Researcher: A phenylalanine sits on a loop of this target, beside strands that mix greasy side chains with charged ones. The protein is the mitochondrial-like single-stranded DNA-binding protein, isoform X1, of Centruroides sculpturatus, possibly just one domain of it, and the binder is a nanobody.

Target sequence: MNDCINQVTLLGRVGMDPQMRGSESNKVLIFTLATNTNYKYGSGETRQKTEWHRISVFREHLRSNLNQYLKKGSRVFVQGRIMYGEIKDSSGISHVTTTIVADDVVFLGDSRSRQIEQDED

Starting nanobody: QVQLVESGGGSVQAGGSLRLSCVASGDTSDIDTMGWFRQAPGKEREGVAALYTGSGTTYYADSVKGRFTVSLDNAKNTVYLQMNSLKPEDTALYYCAAMDWPLGINLDPEYYYYWGQGTQVTVSA

In silico complex, binder last:
Amino acid sequence: MNDCINQVTLLGRVGMDPQMRGSESNKVLIFTLATNTNYKYGSGETRQKTEWHRISVFREHLRSNLNQYLKKGSRVFVQGRIMYGEIKDSSGISHVTTTIVADDVVFLGDSRSRQIEQDED
Amino acid sequence: QVQLVESGGGSVQAGGSLRLSCVASGDTSDIDTMGWFRQAPGKEREGVAALYTGSGTTYYADSVKGRFTVSLDNAKNTVYLQMNSLKPEDTALYYCAAMDWPLGINLDPEYYYYWGQGTQVTVSA
Repeated sequence: MNDCINQVTLLGRVGMDPQMRGSESNKVLIFTLATNTNYKYGSGETRQKTEWHRISVFREHLRSNLNQYLKKGSRVFVQGRIMYGEIKDSSGISHVTTTIVADDVVFLGDSRSRQIEQDED
Repeated sequence: QVQLVESGGGSVQAGGSLRLSCVASGDTSDIDTMGWFRQAPGKEREGVAALYTGSGTTYYADSVKGRFTVSLDNAKNTVYLQMNSLKPEDTALYYCAAMDWPLGINLDPEYYYYWGQGTQVTVSA
């Protein structure tokens, strides 16, 4: 029995068309998700900070649906769990980084999402 | 996309040694984790050894600790598995696997999505 909670919830915009990676029977769909946070500084100035999240999708049905319909700019809600790993930069230096393994991704409405929904048939 | 090709399998008597090689090609600069897995007849695929390609940190299954060594030659995009003190129970089809998205080092085959075709290792008593 697992007594822990590992849950991440994100609402944001997709930063890239999704990519399917892997071989015939072992596939993952990946994309990036941007979230924006507005800060107020001591001067009263407001700035927007964008955080980029790595999203991995292993569930076959979800992966297939997203591969067909998800596009750069799509507005989505993501729920999943966070995993930590190492990423190697262009100089070969390792950094700790994260990915969110999605349990669910839900499309949210906007003008681009309407076009996707019209093509669903 | 990444292609993986294993070699170095064969037949050996118990107590012997073999060195497996796995050459990666394609978009190899993004590979963060590589590992070795094996599947014996009638058993499920299991993790043997893995490493981070950047830091060189390694992980081993308990059944092979002290006998097997995983290593990487970044210049050749090649991961090796040096197998010493081989036992009949090491007989299996050995697979190289990789991932280029940071999911953490582990020996769970579910999280690896680039796979080679496998190389057979047979250890006779």

Numbering runs sequentially along each chain, with no antibody scheme. How does the nanobody sit?

Modeller: All the structures and outcomes here are computed predictions about the interface, not measurements. The nanobody's CDR3 lies across the target's Arg21, Ile30, Arg54, Phe58 and Met83, while CDR1 and CDR2 meet the strand carrying Glu86 to Lys88. Each design is compared with its parent, the best design up to that point.

Researcher: What happens with glutamate in place of Pro102, in CDR3?

Modeller: It is expected to hurt. The proline rests against the target's Arg54 and Thr97, whereas the glutamate design has no reliable docking position. A nearby arginine might seem to invite an acid, but a long, charged side chain may fit poorly where a compact ring sat.

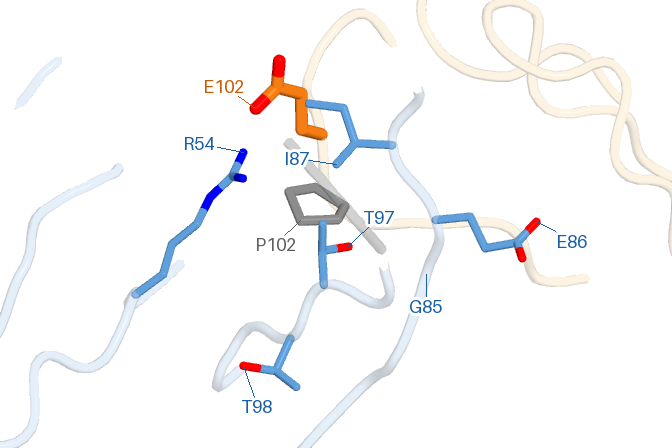
Glutamate in place of Pro102 near Arg54 and Thr97, with the old side chain gray, the new one orange and target residues blue. Only one of the repeated predictions is pictured each time, with dashes for its possible hydrogen bonds; some don't hold up in repeat predictions, and the text doesn't count them.

Researcher: And arginine in place of Ser55, in CDR2?

Modeller: Predicted affinity is lower. The serine hydrogen-bonds to the target's Glu86 and, through its backbone, to Ser94. Arginine could in principle pair with that glutamate, but the complex becomes uncertain, suggesting that a short hydrogen-bonding group suits the spot better.

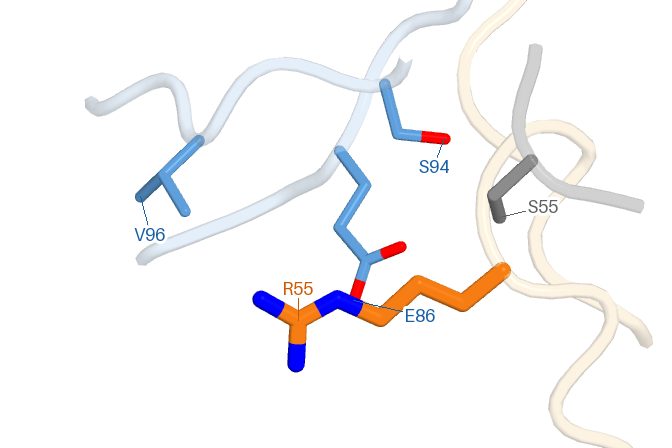
Arginine in place of Ser55, with the target's Glu86, Ser94 and Val96.

Researcher: What about arginine in place of Trp101, in CDR3?

Modeller: The modelled interface deteriorates. Tryptophan lies against the target's Ile30 and Arg54 and hydrogen-bonds to Ser56 and Thr99. With arginine, no dependable arrangement emerges. It removes a broad ring and could bring positive charge close to Arg54, either of which might be costly.

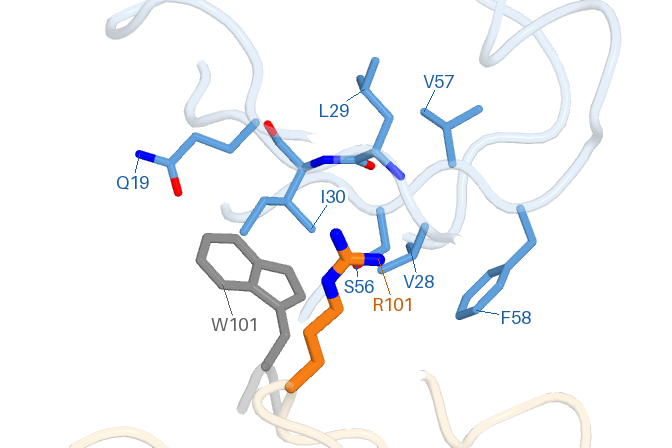
Arginine in place of Trp101, overlaid on the parent's pose near the target's Val28, Ile30 and Ser56.

Researcher: How about histidine in place of Leu103 with phenylalanine in place of Tyr114, both in CDR3?

Modeller: The pair is expected to help. Leucine touched the target's Phe58, Met83 and Thr99. Histidine gives up Met83, keeps the others, and both touches and hydrogen-bonds to Ser56. Phe114 lies on the target's Arg21 and Gly22, just as tyrosine did.

Elsewhere, backbone hydrogen bonds form from the binder's Ser55 to Glu86 and from its Pro102 to Thr99, while those from its Trp101 to Thr99 and its Tyr113 to Ser23 disappear. A polar ring plausibly suits a patch that is part aromatic and part hydroxyl, but neither substitution can be credited alone. Both pass into the new parent.

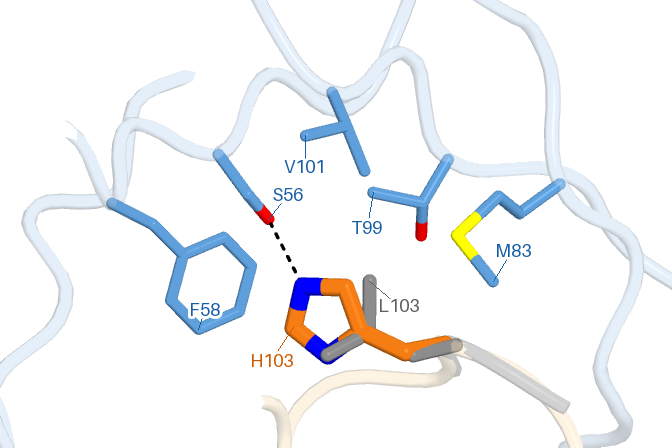
Histidine in place of Leu103, among the target's Ser56, Phe58, Met83 and Thr99.

Researcher: What does methionine in place of Tyr111 do, in the same loop?

Modeller: Predicted affinity is higher. Tyrosine lay against the target's Phe58 and Met83 and hydrogen-bonded to Arg81. Methionine keeps the nonpolar contacts without that bond, so the bond appears dispensable. A flexible chain may settle more comfortably on this greasy patch. Met111 is carried forward.

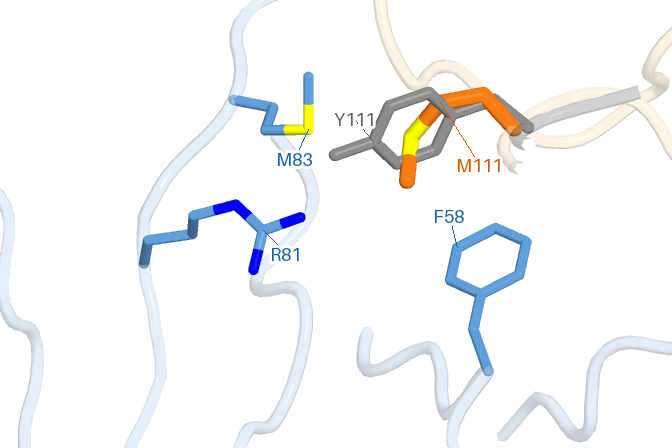
Methionine in place of Tyr111, with the target's Phe58, Arg81 and Met83.

Researcher: And serine in place of Gly54 in CDR2, together with threonine in place of His103?

Modeller: The modelled interface deteriorates sharply. Glycine only grazed the target, and serine adds a hydrogen bond to Glu86 and contact with Ile87 and Lys88. Threonine, however, retains only Phe58, losing histidine's hold on Ser56 and Thr99.

The binder's Trp101 and Pro102 also lose their links to Thr99, and Pro102 leaves Arg54. New contacts arise with the target's Ile55, Met83 and Tyr84, evidently without compensating. A loosened CDR3 center is a plausible cause, though the substitutions are not separated.

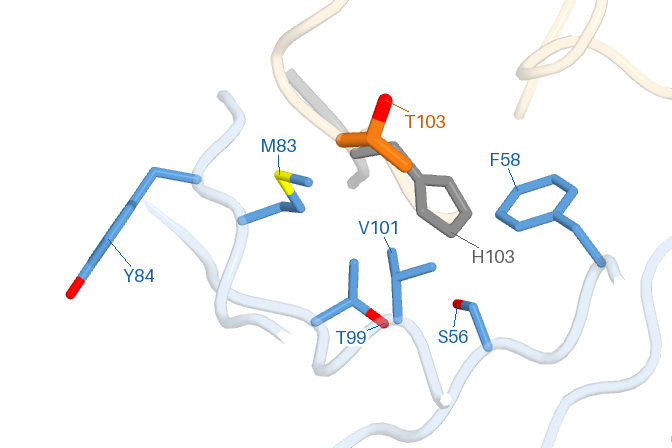
Threonine in place of His103, near the target's Ser56, Phe58 and Thr99.

Researcher: What about serine in place of Pro102 plus leucine in place of Pro109, both in CDR3?

Modeller: Predicted affinity is much lower. In this parent, Pro102 nestles against the target's Arg54, Gly85, Ile87 and Thr97, with its backbone bonded to Thr99, while Pro109 merely brushes Asn26. The new design cannot be placed with confidence. Replacing both prolines could alter the loop's shape, and either might be responsible.

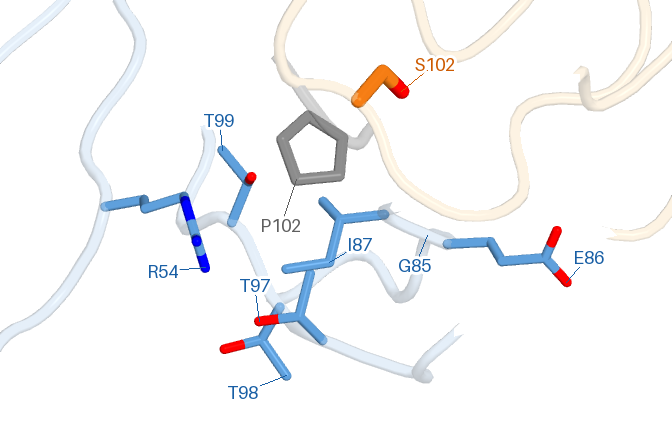
Serine in place of Pro102, overlaid on the parent's pose near the target's Arg54, Ile87 and Thr97.

Researcher: And aspartate in place of Trp101 with threonine in place of Tyr112, also in CDR3?

Modeller: Together they are expected to hurt badly. Trp101 covers the target's Ile30, Arg54 and Thr99, whereas Tyr112 hardly reaches Asn26. No trustworthy complex results. Like arginine, aspartate cannot reproduce tryptophan's flat surface, but the substitution at 112 may contribute too.

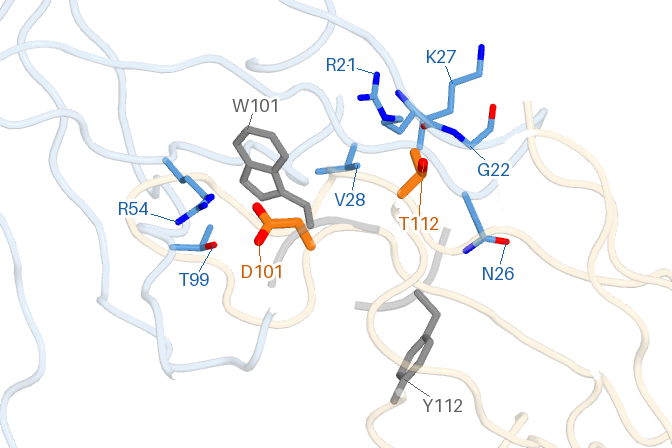
Aspartate in place of Trp101 and threonine in place of Tyr112, overlaid on the parent's pose with the target's Asn26, Arg54 and Thr99.

Researcher: How does arginine in place of Gly104, in CDR3, fare?

Modeller: The modelled interface deteriorates greatly. The glycine makes only glancing contact with the target's Tyr84 and Gly85, yet with arginine the docking is unresolved. There may be too little room, or the loop may need a backbone shape that glycine adopts easily.

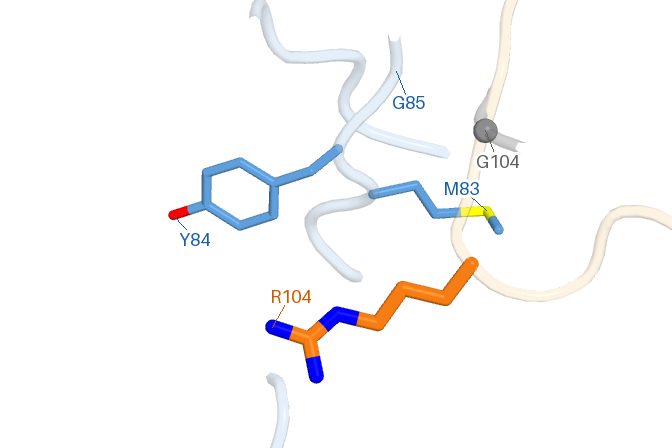
Arginine in place of Gly104, overlaid on the parent's pose beside the target's Met83, Tyr84 and Gly85.

Researcher: What about alanine in place of Tyr112, on its own?

Modeller: Predicted affinity falls a long way, and no convincing complex forms. The tyrosine's faint touch on the target's Asn26 does not explain that; perhaps its ring supports the loop itself. It also means the earlier loss with Asp101 and Thr112 cannot be pinned on aspartate alone.

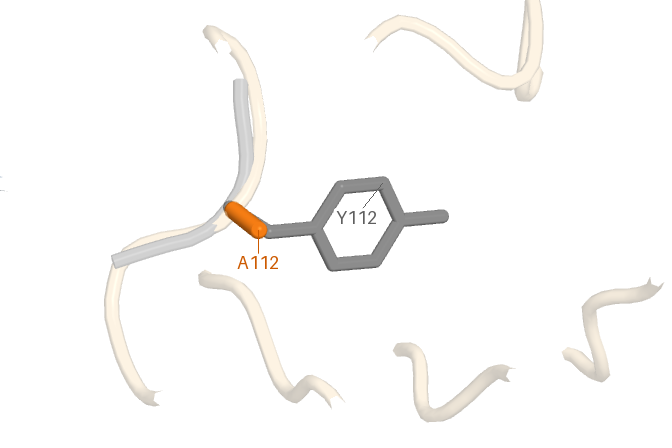
Alanine in place of Tyr112, overlaid on the parent's pose, with no target residue near enough to draw.

Researcher: And proline in place of Tyr52 in CDR2, with tyrosine in place of Asp100 in CDR3?

Modeller: The combination is expected to hurt severely. Tyr52 lies along the target's Gly85 and Glu86, and Asp100 forms a salt bridge with Arg21. The design loses both a ring and a charge partner, and its placement becomes unreliable. Proline could also distort CDR2, so the blame cannot be divided.

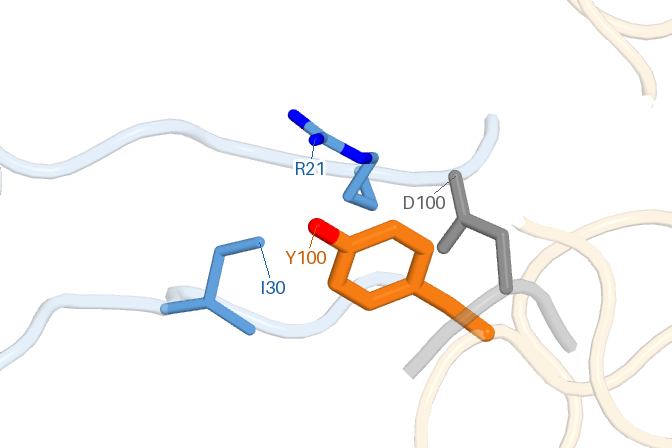
Tyrosine in place of Asp100, overlaid on the parent's pose near the target's Arg21 and Ile30.

Researcher: What does tyrosine in place of Asp32 do, in CDR1?

Modeller: Predicted affinity is essentially unchanged. Aspartate touches the target's Glu86 and Ile87, and tyrosine extends that contact to Lys88. The position appears tolerant, but the extra surface brings no clear benefit, so the parent keeps aspartate.

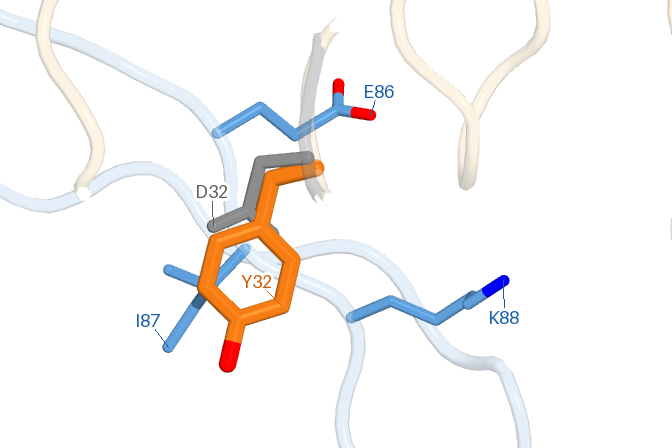
Tyrosine in place of Asp32, beside the target's Glu86, Ile87 and Lys88.

Researcher: How about tryptophan in place of Glu110, in CDR3?

Modeller: The modelled interface deteriorates markedly. Glutamate only skims the target's Phe58. Tryptophan might be imagined stacking there, but the nanobody no longer docks convincingly. The contacts offer no clear explanation.

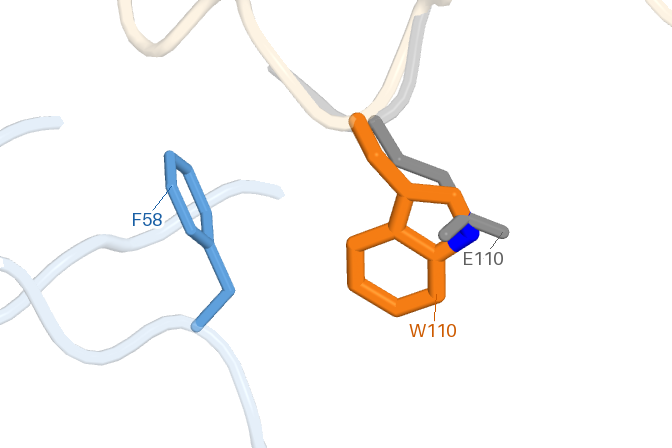
Tryptophan in place of Glu110, overlaid on the parent's pose near the target's Phe58.

Researcher: And lysine in place of Pro102?

Modeller: It is expected to hurt considerably. Proline's snug seat among the target's Arg54, Gly85, Ile87 and Thr97 gives way to an uncertain complex. Since both glutamate and lysine fare poorly, the difficulty is probably fitting a long, charged chain here, whatever its sign.

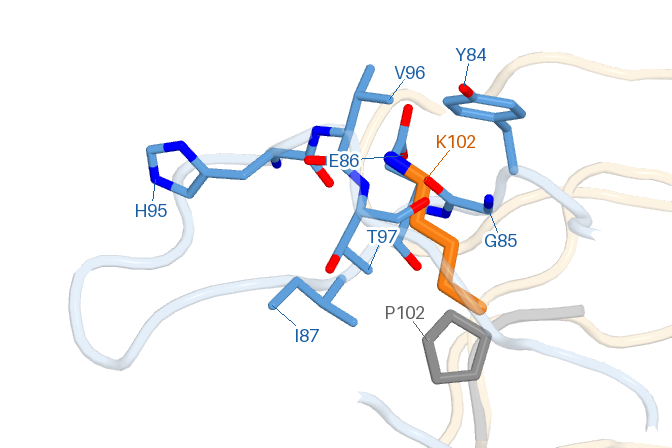
Lysine in place of Pro102, overlaid on the parent's pose near the target's Gly85, Ile87 and Thr97.

Researcher: And glycine in place of Pro102?

Modeller: Predicted affinity is much higher. Glycine sheds proline's packing but keeps the backbone hydrogen bond to the target's Thr99. The neighboring Trp101 trades its packing on Thr99 for contact with Thr32 and a hydrogen bond to the backbone of Ile55. In CDR2, Thr53 gains a hydrogen bond to the target's Lys88.

Removing the side chain may let the loop and its tryptophan settle more closely. That would fit the poor results with glutamate, lysine and, less conclusively, serine: all lose proline's ring without gaining glycine's compactness and freedom. Gly102 is kept.

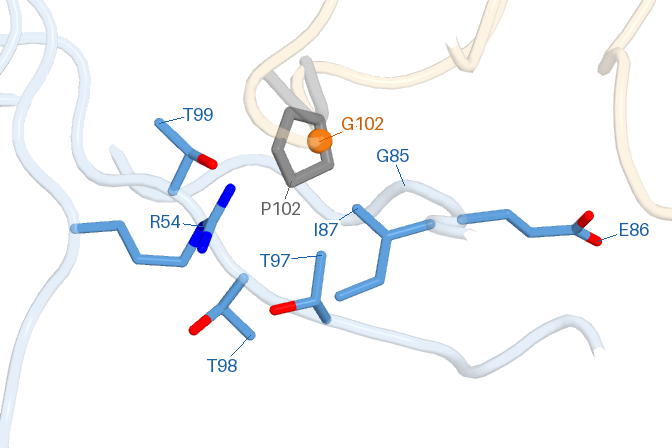
Glycine in place of Pro102, with the target's Arg54, Ile87, Thr97 and Thr99.

Researcher: Which design is best overall?

Modeller: The one combining Gly102, His103, Met111 and Phe114. Its predicted affinity is far above that of the start, and its interface is modelled with confidence.

Final nanobody: QVQLVESGGGSVQAGGSLRLSCVASGDTSDIDTMGWFRQAPGKEREGVAALYTGSGTTYYADSVKGRFTVSLDNAKNTVYLQMNSLKPEDTALYYCAAMDWGHGINLDPEMYYFWGQGTQVTVSA

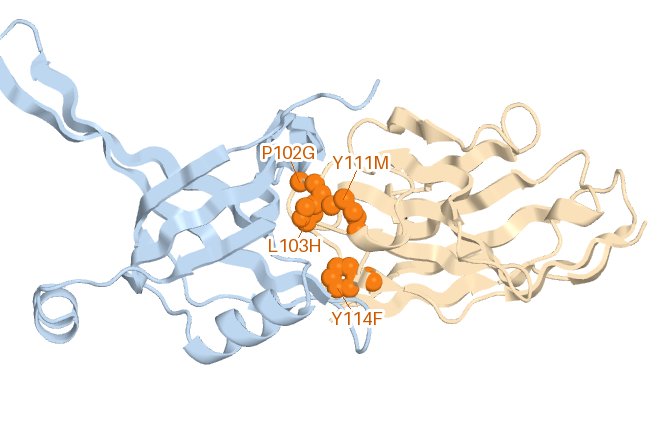
The whole final complex, with the target pale blue, the binder pale orange and the side chains that differ from the start as orange spheres.

Researcher: So what does this target want from a binder?

Modeller: The predictions favor an interface centered on CDR3. They favor tryptophan at 101 against the target's Ile30, Phe31, Thr32 and Arg54, followed by glycine at 102 with its backbone bonded to Thr99. Histidine at 103 suits Ser56 and Phe58, though it arrives only alongside Phe114, and flexible, nonpolar methionine at 111 suits Phe58 and Met83.

Around that center, the best model keeps acidic Asp100 paired with the target's Arg21, and the rings of Tyr113 and Phe114 over Arg21 and Gly22. In CDR2, Tyr52 lies along the target's strand, while the small hydroxyl side chains of Thr53 and Ser55 bond to Lys88 and Glu86 respectively.

The predictions disfavor long, charged side chains at binder positions 55, 101, 102 and 104, even where an opposite charge is nearby. They also favor leaving Gly104, Glu110 and Tyr112 alone, since residues that scarcely meet the target can still be costly to replace.